Scientist: How does the starting minibinder sit on its target, a carbohydrate kinase from Mesorhizobium?

Target: MKSSRILAIGGAHIIRHGRITGSFTPGEFNPGVMREDVGGDAFNAARIVIRHGDSASLISVRGGDVVGETVSCAIAAEGISDLSVIFLDRKTPSRTVLLDSDHRLIAELDDTALYDLVFPKQMRRSKMREAVAQSDAILCDAAMPAAALEKLATLAAGKPLFAIAESSTRILRFANLLPELACLFMKREGAIVLSGDRGKSEIASIAEELRERGLACGIIMEDDGTTVGFDRKSLFSIRALDPAYSLAALAGATIVALMRGLPMREALSATSPAQEPGTHLPARKPAS

Starting binder: GERERLIRGIVQQVRAYDRLDAEQQADDVGTVTLSLERLRGKTAAELRAILAFAEEYYAKLAAR

Modelled complex:
Amino acid sequence: MKSSRILAIGGAHIIRHGRITGSFTPGEFNPGVMREDVGGDAFNAARIVIRHGDSASLISVRGGDVVGETVSCAIAAEGISDLSVIFLDRKTPSRTVLLDSDHRLIAELDDTALYDLVFPKQMRRSKMREAVAQSDAILCDAAMPAAALEKLATLAAGKPLFAIAESSTRILRFANLLPELACLFMKREGAIVLSGDRGKSEIASIAEELRERGLACGIIMEDDGTTVGFDRKSLFSIRALDPAYSLAALAGATIVALMRGLPMREALSATSPAQEPGTHLPARKPAS
Amino acid sequence: GERERLIRGIVQQVRAYDRLDAEQQADDVGTVTLSLERLRGKTAAELRAILAFAEEYYAKLAAR
């Protein structure tokens, strides 16, 4: 079977995790350890696509700094074709996550404003159009502002457009694009926000609301790792995955299986990982 | 002075990227860009770091 050419567009940036070794004391010295990884949902999904035997290109944006070079090296090391734009006069996006000794979130600093600032203009580049034209499918994430996503949906007409929305805030960037998506990968909290069903948390009710808004296919990762898939008529769940398994890793693996012609239920079962490649990404658990 | 030389070097490096991109029709070469106004607001130390990055990245792309 021929491999698919997947174009990932969105986030690729540094994620710093600081873990406090004792009790957290606001406003004071808090001894701890910092660790640094390259992340971003587009990057993470793209590397999973590569590891599942398909090819991937990535269009992201970054600065001309040491942080940006670290990101460039990580992309190259994964075998991803890097089509990103480098702004020599700007700083590479980063996120910093501060955790307590029990790995519970204390605070998060999101220094990723570059995406909002520059992505809309990138949608007009000839290299963007060429990359879309040469791909078999496109995946995007919520690092892109809604204006850029709207332009992408137009460019991607006639090709599958997959979307990854990890943030329950940024998922709303897809609210006006649901009919344009081949599938939306989301977490439970984001699905509730997007559907507007805050008083009801039933997956079936959420799925029906999203179908009415034009979403052809949705995949919802539950907090316990259970994955719920739905299309226009069906809803089913797949046995719980390891809660440390990332949404982007699920998306990358599922997209590869879908592009190879597997039905959604079978594609989601194929992502049941003994060897989840994103285990270097510390738990993205909302509450451990 | 030094700042003006550094800015000219950075701008010339962007032009070198444009030529490399055109010659290779680069499947794997992204776009490198800048804002001249923002460069003019930077210190010499910042401009030296930008130029060093730009030269090193170009060398990696040209070796491919």

Colleague: All structures and outcomes here are computed predictions, not assay measurements. The binder lays a short strand alongside a target strand, with its T31 and T33 making backbone hydrogen bonds to target S84, I86 and L88. Binder V32, L34, I50, F53, A54 and Y57 cover the hydrophobic patch at target I86 and L88, while binder S35, R38, L39 and K42 surround target D89. Salt bridges join binder D21 to target K127 and binder K60 to target E69.

Scientist: What does the first round's substitution, G to P at binder position 30, do?

Colleague: It is predicted to stabilize the complex greatly, and becomes the baseline, the best design so far. The loop glycine only grazes the target, whereas proline rests against target D82 and I86. Binder Y57 also gains contact with target S72. Proline may both fill space and stiffen the approach to the strand.

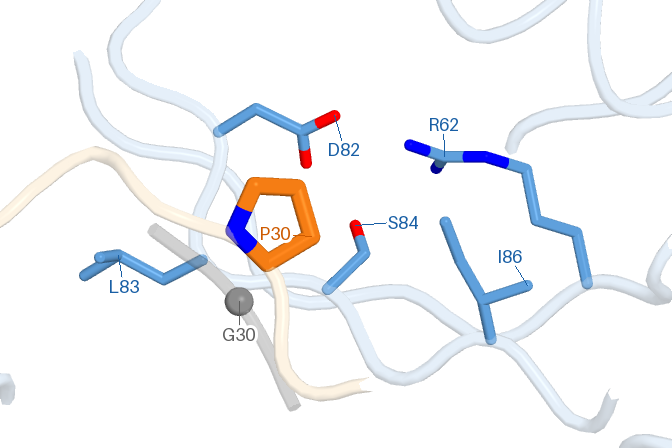
G to P at position 30, old side chain gray and new orange, with target residues including D82 and I86 in blue. These views use one predicted model apiece and draw its polar contacts as dashes; the text counts only contacts that most of the models share.

Scientist: And V to D at position 29, in the same loop?

Colleague: Binding is far less likely, by the model. The valine's backbone hydrogen-bonds to target K127, but the aspartate variant cannot be placed reliably. Repulsion from nearby target D82 is one possible cause.

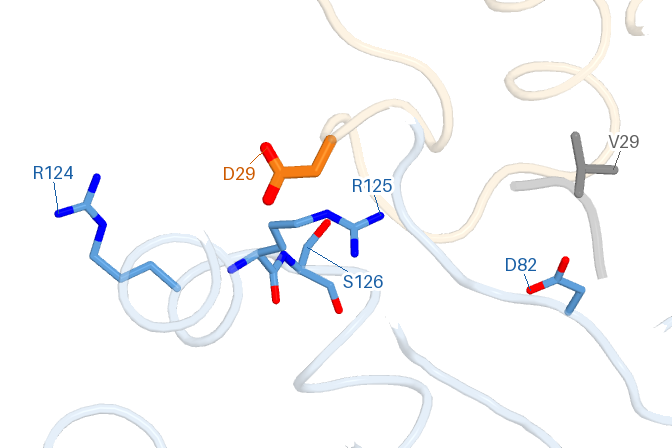
V to D at position 29, laid onto the earlier pose near target D82 and R125.

Scientist: What about T to I at position 31, on the strand?

Colleague: That is predicted to bind worse. The backbone pairing and contact with target V85 survive, but a hydrogen bond to target R125 gives way to packing against R125 and K127. Those charged neighbors may prefer a small polar partner.

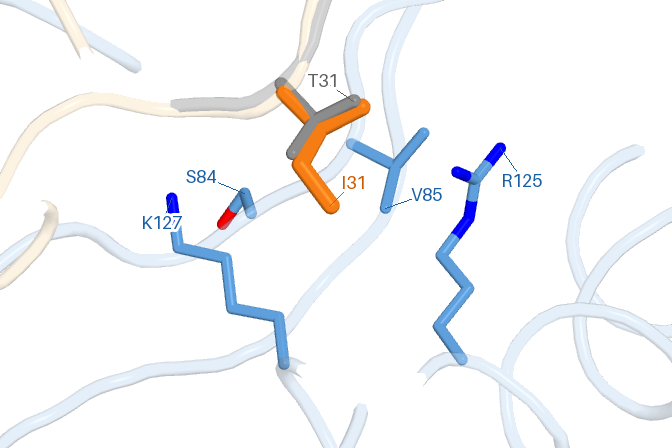
T to I at position 31, with target V85, R125 and K127.

Scientist: How does L to F at position 39 fare?

Colleague: It is predicted to destabilize the complex severely. The leucine, on the second helix, leans against target D89; with phenylalanine, no dependable binding arrangement emerges. The ring may be too bulky here.

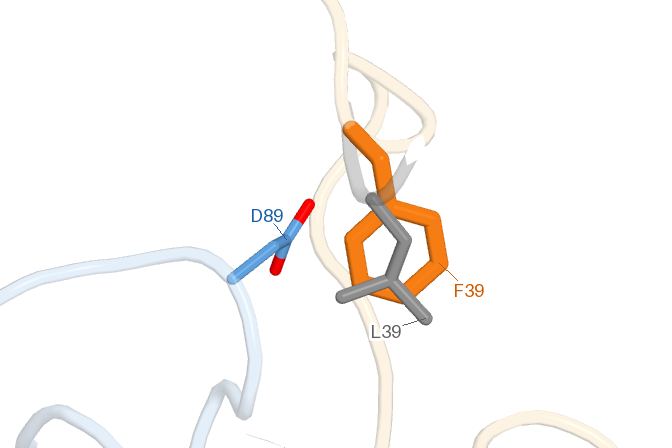
L to F at position 39, beside target D89.

Scientist: Back on the strand, what of T to L at position 31?

Colleague: Predicted binding is much worse. Leucine keeps the backbone pairing and touches target V85 and R125, but loses the hydrogen bond to R125. Unlike threonine and isoleucine, it lacks the beta branching that suits strands, which may explain the larger penalty.

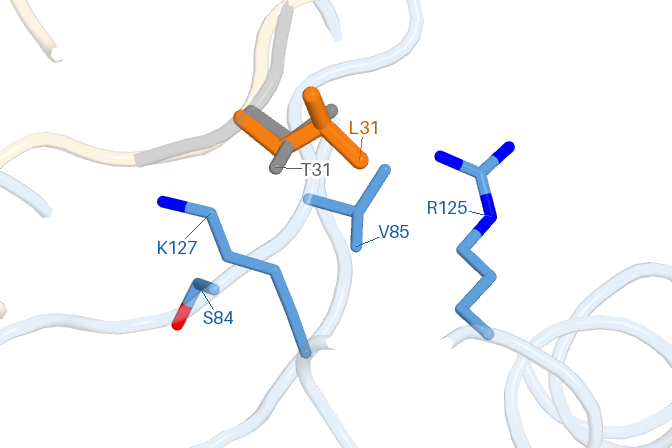
T to L at position 31, with target S84, V85 and R125.

Scientist: What happens with D to F at position 28?

Colleague: The model makes this variant far less likely to bind. The loop aspartate lies against target S81, while the variant's placement is too uncertain for contacts to explain the loss.

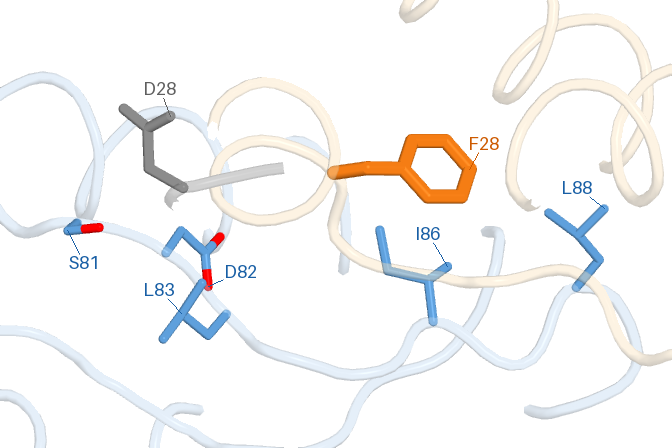
D to F at position 28, laid onto the earlier pose near target S81, D82 and L83.

Scientist: And K to G at position 42?

Colleague: This is predicted to destabilize the complex. The loop lysine touches target D89 and hydrogen-bonds to its backbone; glycine makes no lasting contact. Binder L34 and S35 gain contacts with D89, but binder R38 loses its hydrogen bond to that backbone, and the rearrangement apparently fails to compensate.

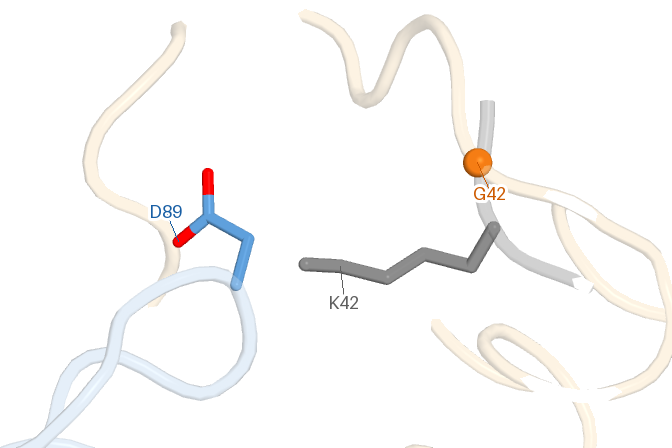
K to G at position 42, beside target D89.

Scientist: What does D to T at position 27 bring?

Colleague: It is predicted to bind better, and joins P30 in the baseline. Both loop residues only skim target L83 and Q134. Elsewhere, binder Y57 trades packing for a hydrogen bond with target S72, while binder V29 and A54 lose their contacts with target K127 and L88, respectively. Removing negative charge near target D82 may help, though the contacts give no clear explanation.

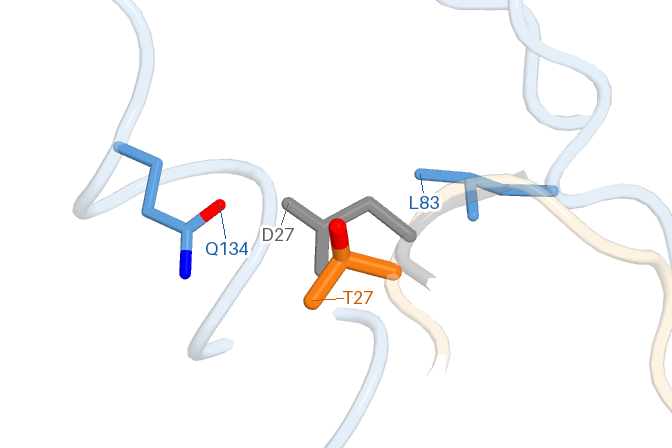
D to T at position 27, with target L83 and Q134.

Scientist: On that baseline, how about K to Y at position 42?

Colleague: Binding becomes much less likely in the model. Lysine holds the backbone of target D89, whereas the tyrosine variant has no trustworthy pose. A rigid ring may fit poorly where a flexible chain reaches in.

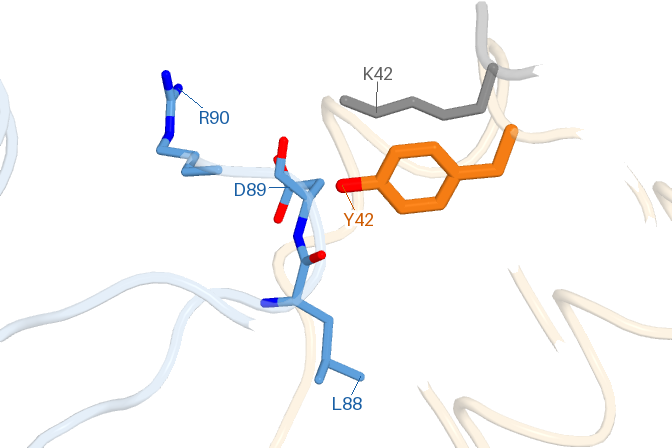
K to Y at position 42, laid onto the earlier pose near target L88, D89 and R90.

Scientist: And V to W at position 14, on the first helix?

Colleague: Predicted binding is about the same, so valine stays. It scarcely reaches target L88, and tryptophan finds no consistent contact. Despite small shifts elsewhere, this position seems peripheral.

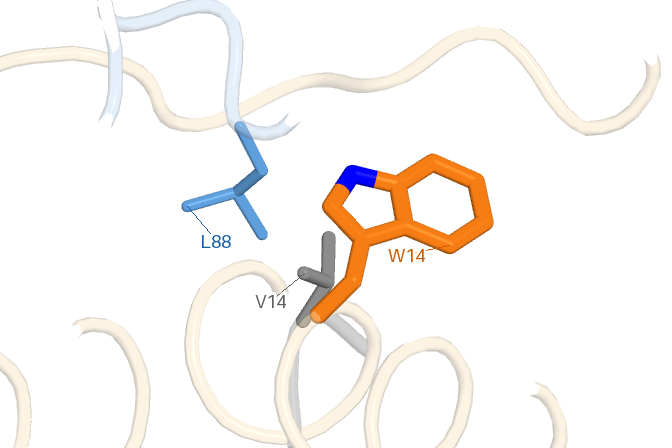
V to W at position 14, with target L88.

Scientist: What comes of K to M at position 42?

Colleague: The variant is predicted to bind worse. Methionine preserves the packing against target D89 but cannot donate the hydrogen bond. Together with glycine and tyrosine, this suggests that lysine's charged tip matters.

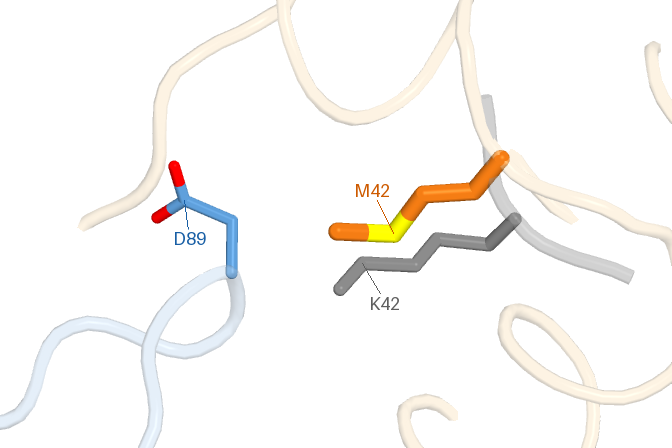
K to M at position 42, beside target D89.

Scientist: What does V to D at position 29 do on the current baseline?

Colleague: It is predicted to destabilize the complex strongly. Valine here shares a backbone hydrogen bond with target D82. Aspartate loses it and hardly meets the target, again consistent with repulsion between two acids.

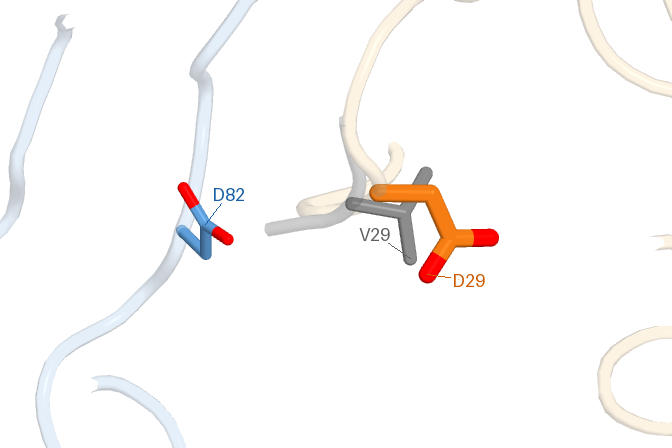
V to D at position 29, beside target D82.

Scientist: And T to L at position 31 on this baseline?

Colleague: It is again far less likely to bind, by the model. The strand pairing holds and leucine adds contact with target R125, but binder V29 loses its bond to target D82. Threonine has no hydrogen bond to R125 in this baseline, so that bond cannot be the whole explanation; shape probably matters too.

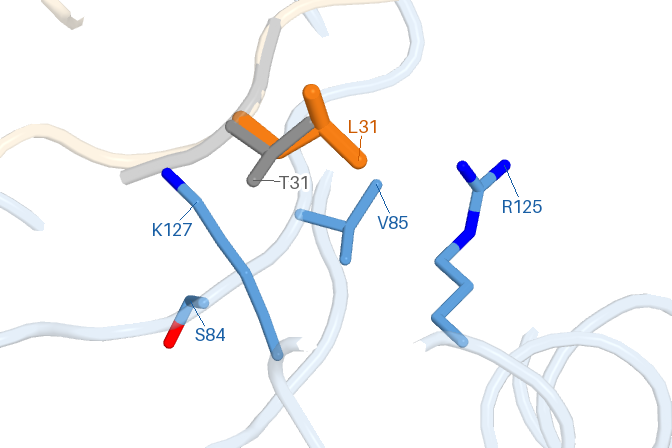
T to L at position 31, with target V85, R125 and K127.

Scientist: How does the round with L to Y at position 34 go?

Colleague: It is predicted to bind far better, and Y34 enters the baseline. The leucine, just past the strand, sits against target L88, yet tyrosine only brushes L88 and D89. The contacts do not explain this gain.

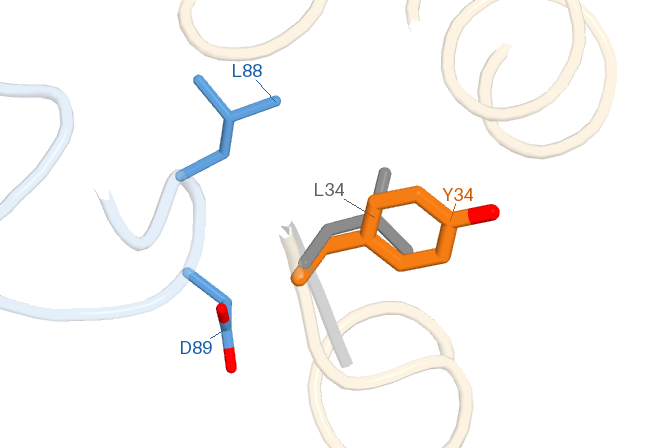
L to Y at position 34, with target L88 and D89.

Scientist: On the third helix, what about Y to R at position 57?

Colleague: Predicted stability is essentially unchanged, and the baseline stands. Tyrosine covers target I86 and L88; arginine keeps I86 and forms a salt bridge with target E69. Binder F53 picks up contacts with both hydrophobic residues, perhaps compensating for the lost ring.

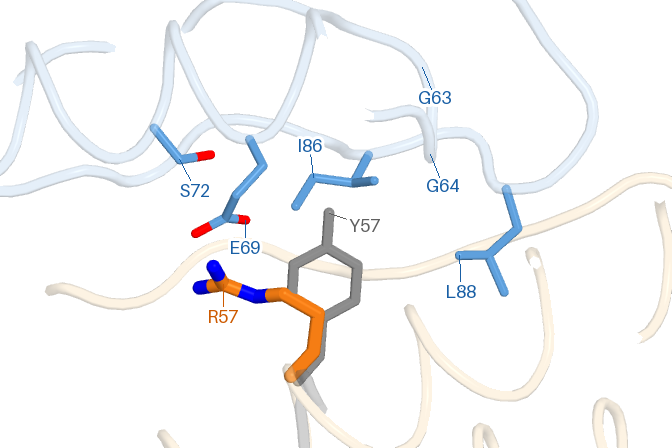
Y to R at position 57, with target E69, I86 and L88.

Scientist: And I to V at position 50?

Colleague: It is about as likely to bind, by the model, so isoleucine remains. Both side chains reach target L88 from the third helix, suggesting the extra carbon is dispensable.

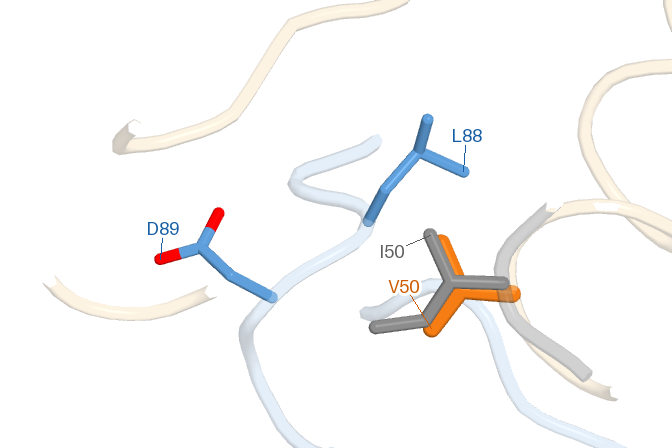
I to V at position 50, with target L88 and D89.

Scientist: What does F to R at position 53 do?

Colleague: Predicted binding holds level, and the substitution is not kept. Phenylalanine lies across target G64, D65, V66 and E69. Arginine instead makes a salt bridge with E69 and touches target L88, apparently an even trade.

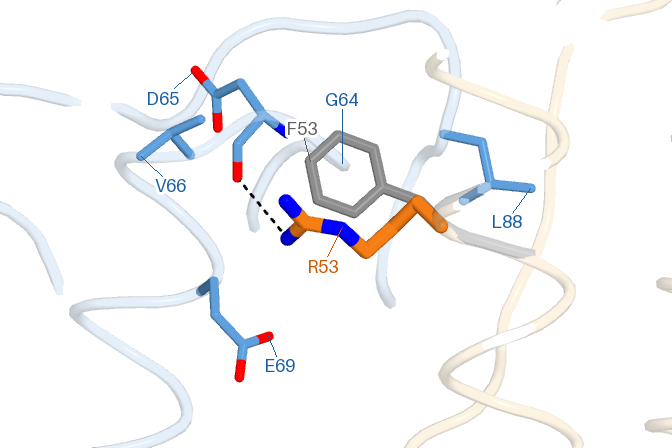
F to R at position 53, with target G64, V66, E69 and L88.

Scientist: Which design is best overall?

Colleague: The one combining D to T at position 27, G to P at position 30 and L to Y at position 34. It is predicted to bind far better than the start, with a confidently modelled interface.

Final binder: GERERLIRGIVQQVRAYDRLDAEQQATDVPTVTYSLERLRGKTAAELRAILAFAEEYYAKLAAR

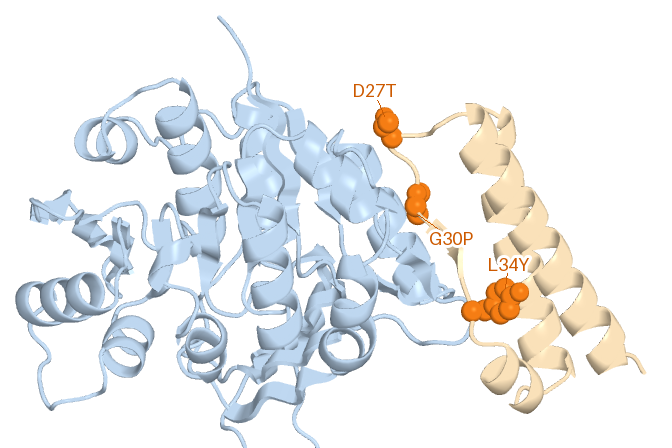
The whole final complex, target pale blue and binder pale orange, with side chains that differ from the start as orange spheres.

Scientist: So what does this target want from a binder?

Colleague: The predictions favor a strand paired with target S84, I86 and L88 through binder T31 and T33, with small, polar, beta-branched threonine at 31 rather than isoleucine or leucine. In the preceding loop they favor threonine at 27, valine at 29 and proline at 30, avoiding aspartate at 27 or 29, near target D82. Tyrosine is preferred at 34, for unclear reasons.

Around target D89, they favor hydrogen bonds from binder S35, R38 and K42, with lysine outperforming every replacement tried. Binder V32, I50 and Y57 give hydrophobic cover to target L88. The third helix is more forgiving, accepting valine at 50 or arginine at either 53 or 57, within reach of target E69. Added bulk is riskier elsewhere: phenylalanine at binder position 28 or 39 and tyrosine at 42 are all strongly disfavored.